Engineer: The target is a nitroreductase: MDQVFKKRHSTRSFKAKEIEPEKLKEILEAAHSAPSAGNLKAREIVVVKDKATKKKLAEAALGQDFIAEAAAVLVFFSVGSRSAQKYGERGKKLYALQDATISASFAWLQAVMFDLSACWVGAFDEEKVKKNLEIKEDWQPIAILPIGHA

The starting nanobody, numbered sequentially, is: QVKLEESGGGSVQAGGSLRLSCAASGHGFRIITSGWFRQVPGKEREGVARIIASSGKTWYADSVRDRFTISQDNAKNTVYLQMNSLKLEDTAIYYCTLIIRNLEIGIVIEIVWGQGTQVTVSS

Backbone model:
């Protein structure tokens, strides 16, 4: 099994060090390289770096304060309507979720390849996340992925 | 990478006016929403005004409605906050914010914040 899969683990403590911009760019590119149903890319990624917004996300995630310690926090959304236009209810309920989930997994593994650390956060108040990020669209947050140096 | 440069803050007597500016520099992005937040030390940051880049639709906090006007100059990637009839309670650090779509990295949404500019209203 390749080292990236052996090294991946859930990190809940981060250093104050920023992520190198070129590494963050490649992490996001890896996320966008993920497969999607019909190549519709029924997903969106919101990147958060400012401390105040990260703190609000930690509050929305049941007080998981390590989220605010990470240098960058990626929030992955499924966009049900984008998949539904081709695949109907199966696209809306399943394929869009799969599109976003695979993308988040690719981002996580790319971060590990750069010796960065991350944690998959699935427990959060969806409406608070959308409010804190000013997301007015009918998108569904499916994962919060804090990334940083550990 | 998008960089924000804020200006126009300072001290003014109650009843006076100030105009804040926030210029976005860089390339490979599209502004979705521009806005201003403010923070009084020891209190939570609050939204002041927002403008949607494509439609020009605006929102204002109740406390500033009819006194503050948000506007944009799309050719200069600049958002303005005209603050009239200033009150003592308007004293705060004002932060420019942008919600952008980064077009160079597979299309992502980023929230970009300015460094903040002090506005002080005195009697």
């Amino acid at each position: 099994m390749d080292q990236v899969f052996k090294k991946r683990h859930s990190t809940r403590s981060f250093k104050a060090k920023e992520i190198e911009p070129e590494k963050l760019k490649e992490i996001l590119e890896a996320a966008h390289s993920a497969p999607s149903a019909g190549n519709l890319k029924a997903r969106e990624i919101v990147v958060v770096k400012d401390k105040a917004t990260k703190k609000k996300l930690a509050e929305a995630a049941l007080g998981q304060d390590f989220i605010a310690e990470a240098a960058a926090v990626l929030v992955f959304f499924s966009v049900g309507s984008r998949s539904a236009q081709k695949y109907g209810e199966r696209g809306k309920k399943l394929y869009a979720l799969q599109d976003a989930t695979i993308s988040a997994s690719f981002a996580w593994l790319q971060a590990v390849m750069f010796d960065l650390s991350a944690c998959w956060v699935g427990a959060f108040d969806e409406e608070k996340v959308k409010k804190n990020l000013e997301i007015k669209e009918d998108w569904q947050p499916i994962a919060i992925l804090p990334i940083g140096h550990a | 990478q998008v960089k924000l440069e804020e200006s126009g803050g300072g001290s003014v007597q109650a009843g006076g006016s100030l105009r804040l500016s926030c210029a976005a520099s860089g390339h490979g992005f599209r502004i979705i929403t521009s806005g201003w937040f403010r923070q009084v030390p020891g209190k939570e940051r609050e939204g002041v005004a927002r403008i949607i880049a494509s439609s020009g639709k605006t929102w204002y906090a109740d406390s500033v409605r009819d006194r503050f006007t948000i506007s944009q100059d799309n050719a200069k990637n600049t958002v303005y906050l005209q603050m009239n009839s200033l009150k003592l309670e308007d004293t705060a650090i004002y932060y420019c914010t942008l919600i952008i779509r980064n077009l160079e990295i597979g299309i992502v949404i980023e929230i970009v914040w300015g460094q903040g500019t002090q506005v002080t209203v005195s009697s």

Analyst: Every structure and binding effect here is predicted, not measured.

Engineer: The first trial makes Arg101His and Ile105Leu in the binder's CDR3. Arg101 forms a salt bridge with target Glu44, and Ile105 rests against target Lys25 and Leu28. Do these mutations cost us binding?

Analyst: Yes, binding is predicted to weaken, so the starting design remains the parent sequence. The variant has no reliable pose to explain why, though a mostly neutral histidine would replace arginine's charge poorly.

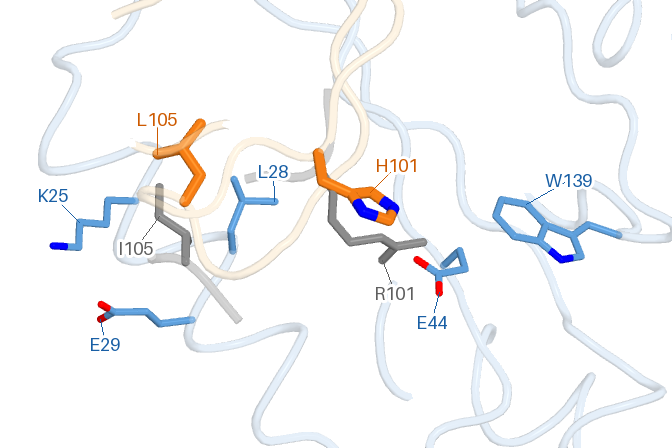
Arg101His and Ile105Leu near target Lys25, Leu28 and Glu44, with old side chains gray, new ones orange and target residues blue. These views use one predicted model apiece and draw its polar contacts as dashes; the description keeps to bonds found in a majority of the models.

Engineer: Imagine changing the same residues by Arg101Leu and Ile105Val. How would affinity compare?

Analyst: Predicted affinity is much lower, again without a trustworthy pose. Leucine cannot form the salt bridge and valine offers less surface, so either could contribute.

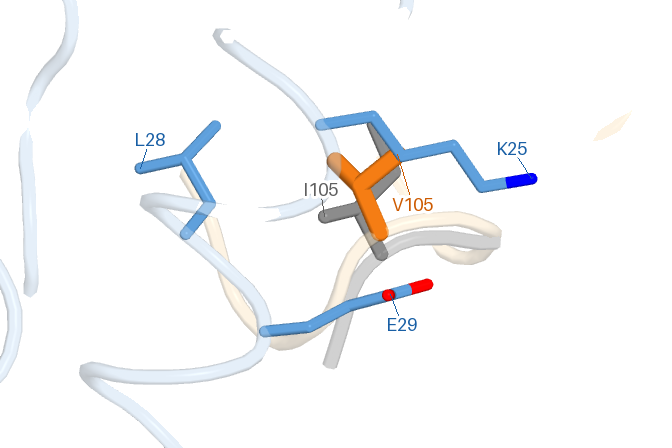
Ile105Val, laid onto the parent's pose, near target Lys25, Leu28 and Glu29.

Engineer: Next come Asn102Asp and Ile109Arg in CDR3. Asn102 has no lasting contact. Ile109 pairs its backbone with target Ile45 and Val47, and touches Val46 and Trp139. Better or worse?

Analyst: Much better in the predictions, and this becomes the parent sequence. Arg109 keeps the backbone pairing and Trp139 contact, and adds a salt bridge to target Glu137. Asp102 makes no steady contact, while binder Glu104 now pairs with target Lys25. Arginine plausibly suits a site with both an aromatic ring and an acid, but this trial cannot divide the credit.

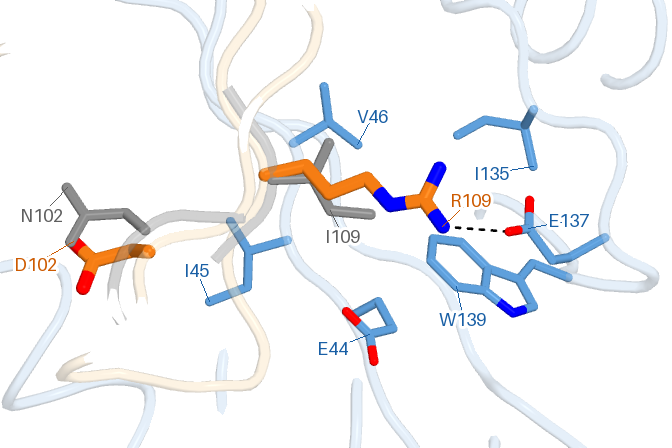
Ile109Arg and Asn102Asp, with target Ile45, Val46, Glu137 and Trp139.

Engineer: CDR3's Glu104 has that bridge to target Lys25, while Glu110 bridges to Lys49 and touches Val47. With Glu104Arg and Glu110Leu, would binding suffer?

Analyst: Yes, severely, the predictions say. Arg104 only grazes target Glu29, and Leu110 keeps just the Val47 contact. Losing the acidic partners of both lysines is the likely cause.

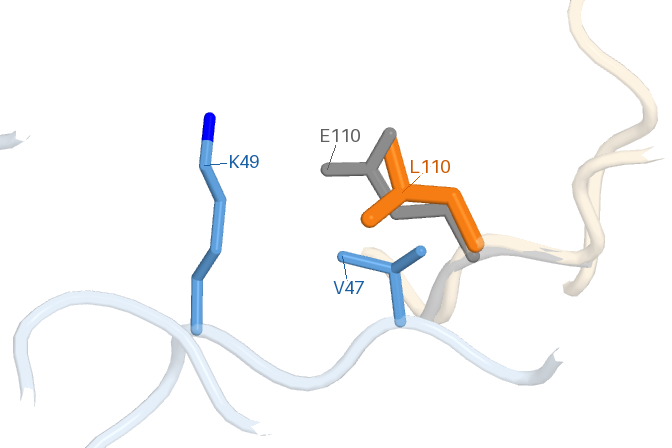
Glu110Leu beside target Val47 and Lys49.

Engineer: What would you anticipate from Glu110Asp with Ile111Tyr? Glu110 reaches target Lys49, and Ile111, also in CDR3, sits against Val46 and Leu133 while bonding to Val47's backbone.

Analyst: A steep predicted decline. The shorter Asp110 loses the bridge. Tyr111 keeps the backbone bond but trades its hydrophobic partners for target Thr53 and Glu134. Too little reach at 110 or too much bulk at 111 could explain it.

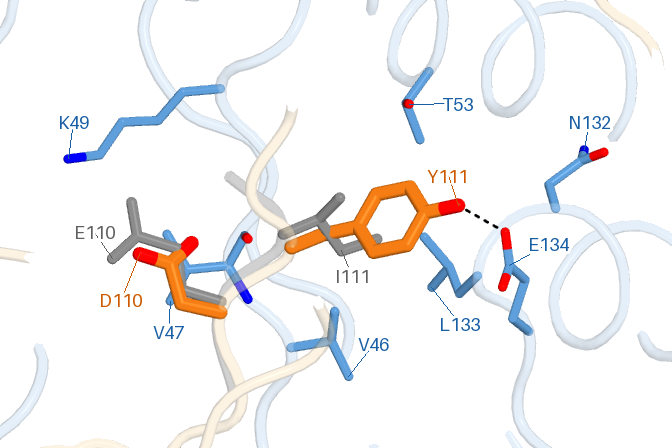
Glu110Asp and Ile111Tyr near target Val46, Lys49, Thr53, Leu133 and Glu134.

Engineer: In CDR3, Ile107 touches target His32, Arg43 and Glu44, and pairs with Ile45's backbone. Is Ile107Thr likely to be harmful?

Analyst: No, it is predicted to help, and it joins the parent sequence. Thr107 keeps the backbone pairing and hydrogen-bonds to His32. A smaller, polar side chain probably suits these polar surroundings better.

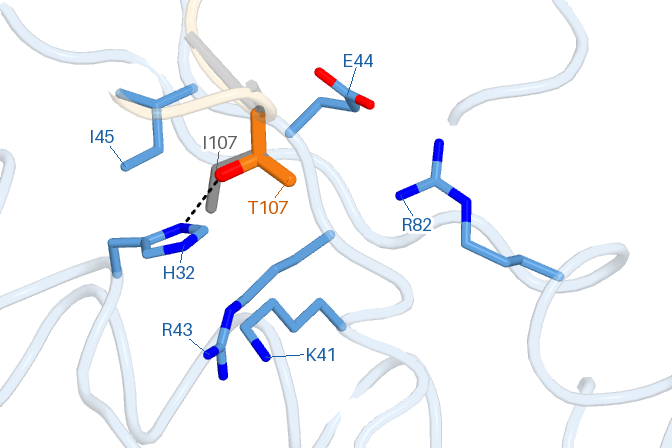
Ile107Thr among target His32, Arg43, Glu44 and Ile45.

Engineer: Does Arg101Pro, at the residue bridging to target Glu44, cost us anything?

Analyst: Yes, a great deal of predicted binding. Pro101 has no stable contact, and binder Ile111 loses its backbone bond to target Val47. The missing charge probably matters, though proline may also distort the loop.

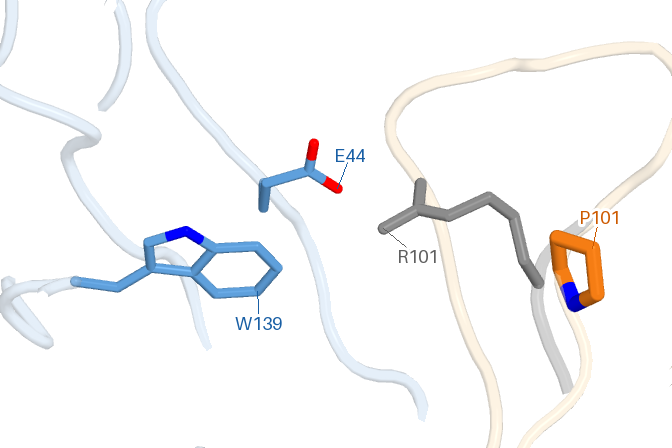
Arg101Pro near target Glu44 and Trp139.

Engineer: Imagine Arg109Tyr with Ile111Thr. Arg109 meets target Glu137 and Trp139, Ile111 meets Val46 and Leu133, and both bond to the target's backbone. How would affinity compare?

Analyst: Computed affinity is far lower. Tyr109 touches only Val47, Thr111 loses steady contact, and binder positions 107, 109 and 111 all lose their backbone bonds. The strand pairing seems to come apart, though neither mutation is singled out.

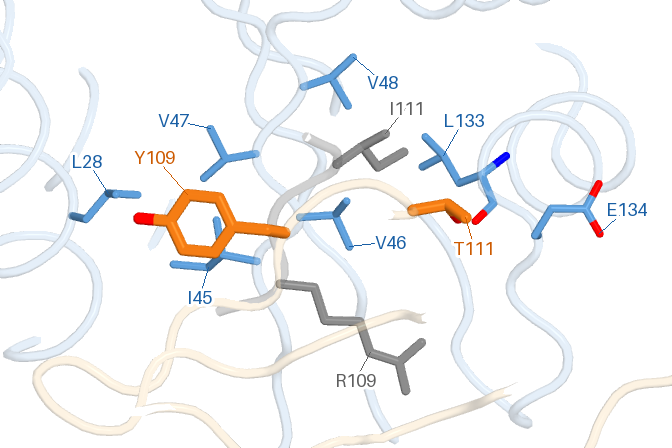
Arg109Tyr and Ile111Thr near target Ile45, Val46, Val47 and Leu133.

Engineer: Binder Arg101 and Arg109 bridge to target Glu44 and Glu137, respectively. Would Arg101Lys with Arg109Ser bind better or worse?

Analyst: Much worse, as modelled. Lys101 preserves its bridge, whereas Ser109 keeps the backbone pairing but loses Glu137 and Trp139. That points toward position 109, without proving lysine harmless.

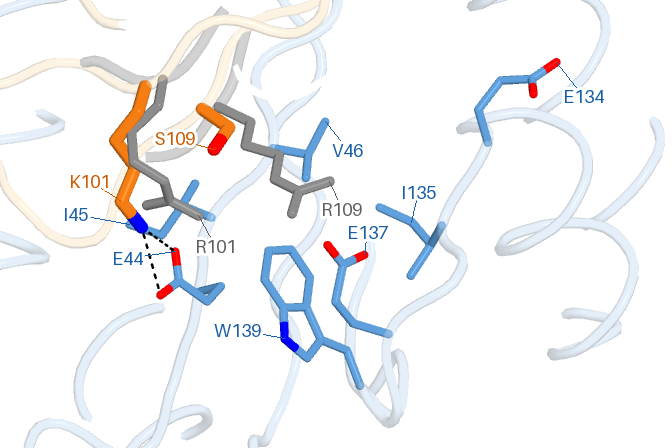
Arg101Lys and Arg109Ser near target Glu44, Glu137 and Trp139.

Engineer: CDR3's Ile99 leans on target Glu134, and Ile105 now covers Leu28, Glu29 and His32. With Ile99Pro and Ile105Leu, would binding suffer?

Analyst: Yes, it is expected to. Pro99 loses its contact, while Leu105 keeps its partners and adds a backbone hydrogen bond to His32. Binder Thr107 loses its own bond to His32, and binder Glu104 approaches the like-charged target Glu29. Either mutation might be unsettling the loop.

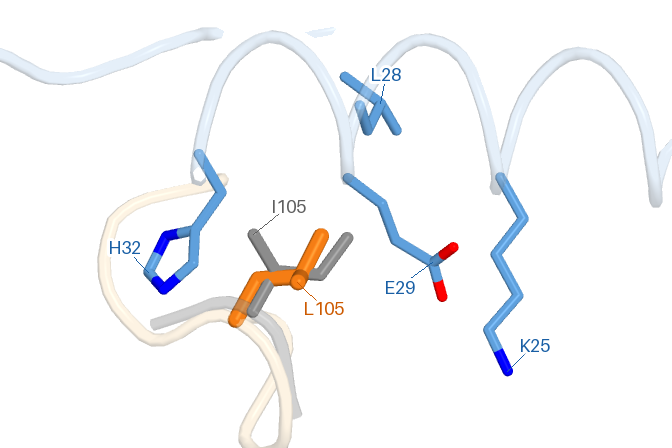
Ile105Leu beside target Leu28, Glu29 and His32.

Engineer: What do you anticipate from Ile99Arg with Ile111Met? The old residues touch target Glu134 and the Val46–Leu133 patch, respectively.

Analyst: A large predicted decline. Arg99 gains a bridge to target Glu137, contact with Trp139 and hydrogen bonds to the backbone of Leu133 and Glu134. But the pose shifts, Met111 moves to Glu134, and binder positions 107 and 111 lose their backbone pairing. The new contacts apparently cannot make up for that.

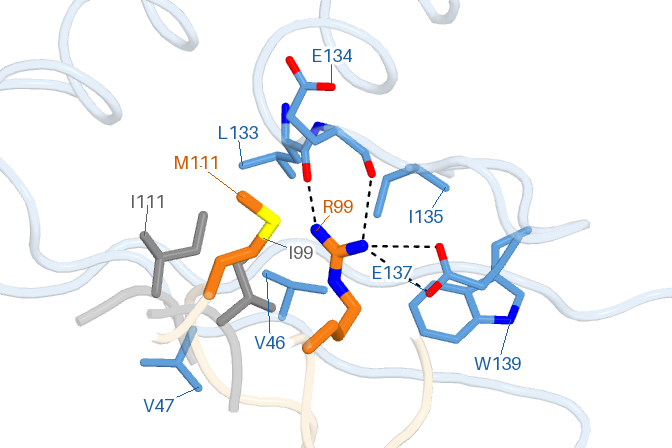
Ile99Arg and Ile111Met near target Leu133, Glu134, Glu137 and Trp139.

Engineer: Is Arg109Ile alone likely to be harmful? It restores the starting residue where arginine meets target Glu137 and Trp139.

Analyst: Yes, predicted binding falls. Ile109 keeps the backbone pairing and touches Val46 and Trp139, but the bridge is gone. This isolates arginine's advantage, which probably comes from its charge.

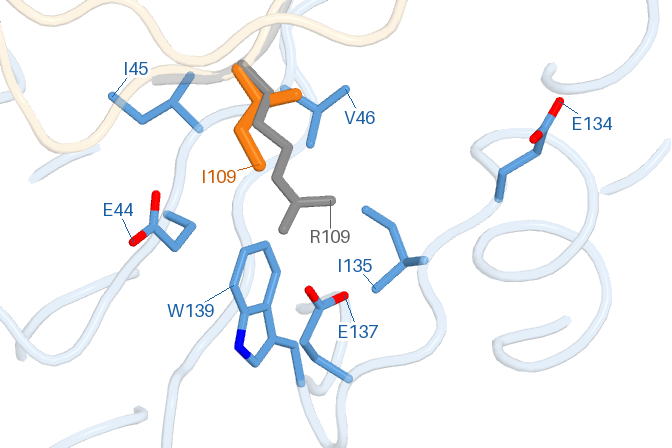
Arg109Ile near target Val46, Glu137 and Trp139.

Engineer: In CDR2, Arg50 forms a salt bridge with target Glu134. Does Arg50Lys cost us binding?

Analyst: No, predicted binding holds, and the parent sequence stays. Lys50 makes the same bridge, so either positive side chain seems to serve.

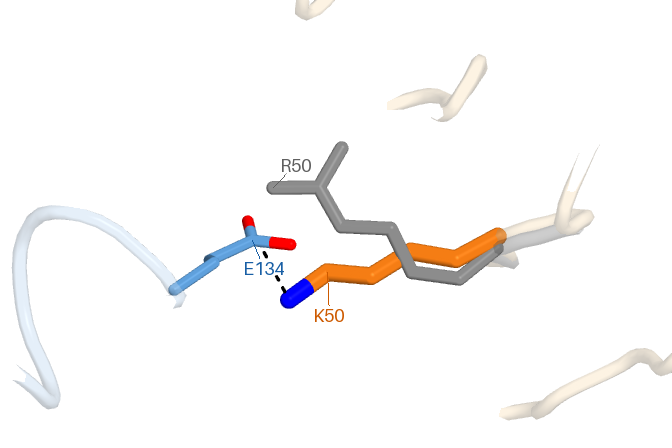
Arg50Lys beside target Glu134.

Engineer: Imagine Arg101Ile with Val108Ser. Arg101 pairs with target Glu44, and CDR3's Val108 nestles against Leu28 and Ile45. How would affinity compare?

Analyst: It is predicted to be far lower. Ile101 has no lasting contact, Ser108 swaps hydrophobic packing for a hydrogen bond to target His32, and binder Thr107 loses its backbone pairing. The lost charge and packing may both matter.

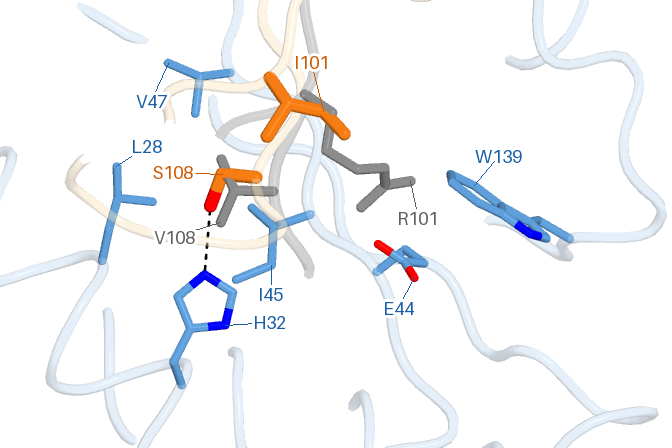
Arg101Ile and Val108Ser near target Leu28, His32, Glu44 and Ile45.

Engineer: Binder Thr107 hydrogen-bonds to target His32 and pairs with Ile45. Would Thr107Ser bind better or worse?

Analyst: About the same in the predictions, so threonine stays. Ser107 keeps the backbone pairing and touches target Glu44, but lacks the His32 bond. Being small and polar may therefore matter more than that particular bond.

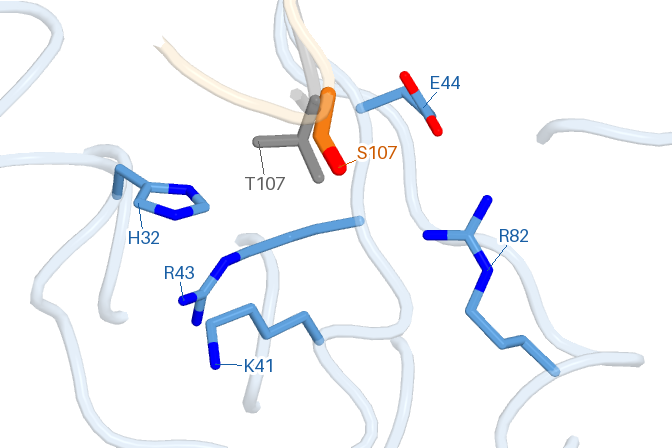
Thr107Ser near target His32, Arg43 and Glu44.

Engineer: CDR3's Gly106 only brushes target Glu44, and Ile111 lies against Val46 and Leu133. With Gly106Ser and Ile111Met, would binding suffer?

Analyst: No, it is expected to hold steady, leaving the parent sequence unchanged. Ser106 skims target His32 and Glu44, and Met111 keeps Leu133 and the Val47 backbone bond. Methionine seems tolerable here, which casts suspicion on Ile99Arg in the earlier pairing.

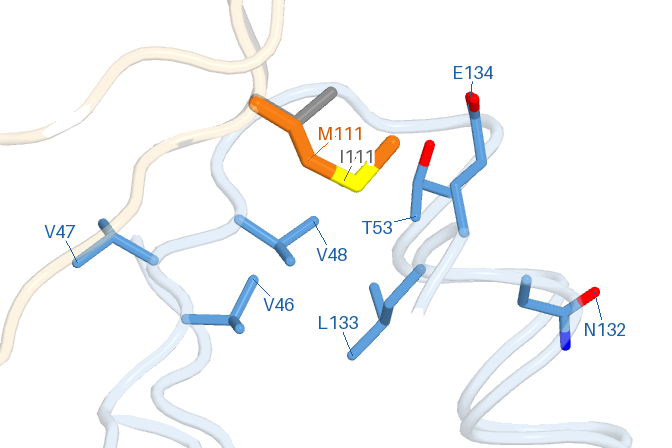
Ile111Met near target Val46, Val47 and Leu133.

Engineer: What would you anticipate from Arg101Asn with Thr107Phe, at the residues bonded to target Glu44 and His32?

Analyst: A sharp predicted decline. Asn101 makes no steady contact. Phe107 keeps the backbone pairing and lies against target His32, Lys41 and Glu44. The lost bridge could explain it, as could a large hydrophobic ring in polar surroundings.

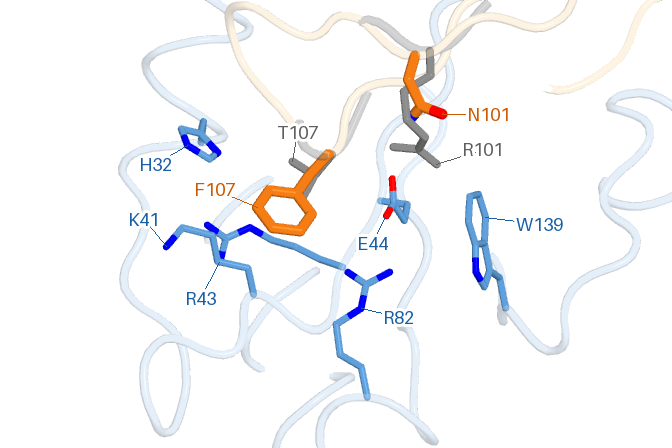
Arg101Asn and Thr107Phe near target His32, Lys41 and Glu44.

Engineer: Binder Ile105 covers target Leu28, Glu29 and His32, and Arg109 reaches Glu137 and Trp139. Is Ile105Val with Arg109His likely to be harmful?

Analyst: Yes, strongly so in the predictions. Val105 gains a backbone bond to His32 but loses Leu28. His109 keeps the backbone pairing and touches Val46 and Trp139, but forms no bridge. That loss fits the other replacements of Arg109, though valine may add to the cost.

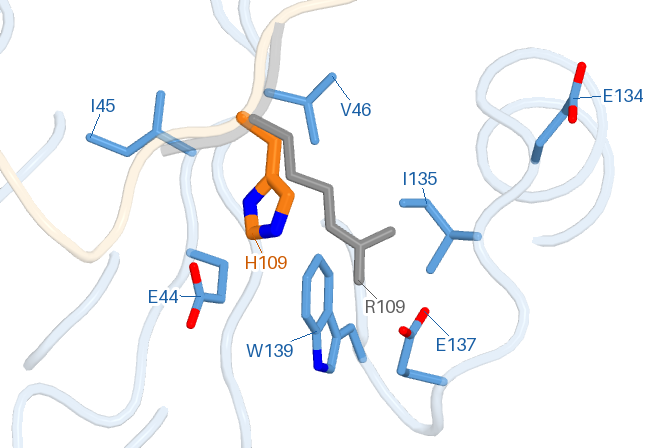
Arg109His near target Val46, Glu137 and Trp139.

Engineer: Which design comes out best overall?

Analyst: The one carrying Asn102Asp, Ile107Thr and Ile109Arg. It is predicted to bind far better than the start, with moderate confidence in the modelled interface.

Its sequence is: QVKLEESGGGSVQAGGSLRLSCAASGHGFRIITSGWFRQVPGKEREGVARIIASSGKTWYADSVRDRFTISQDNAKNTVYLQMNSLKLEDTAIYYCTLIIRDLEIGTVREIVWGQGTQVTVSS

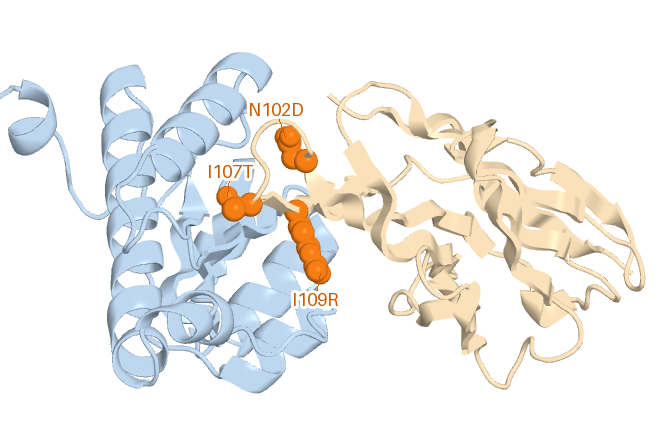
The final complex, with the target pale blue, the binder pale orange and side chains that differ from the start as orange spheres.

Engineer: What does this target want from a binder?

Analyst: The predictions favor a CDR3 whose backbone, at 107, 109 and 111, pairs with the target strand at Ile45 and Val47. Around that, they favor complementary charges. The clearest cases are binder Arg109, facing target Glu137 and Trp139, and binder Arg101, facing target Glu44. Binder position 50 takes arginine or lysine opposite target Glu134, and position 107 prefers a small polar side chain.

With less certainty, because the mutations came in pairs, they favor binder glutamates at 104 and 110 for target Lys25 and Lys49. The same goes for aliphatic residues at 105 and 108 against target Leu28, and isoleucine or methionine at 111 against target Leu133.

They argue against removing those charges, placing proline at 99 or 101, putting aromatic bulk at 107 or 111, and gaining side-chain contacts at the expense of the backbone pairing.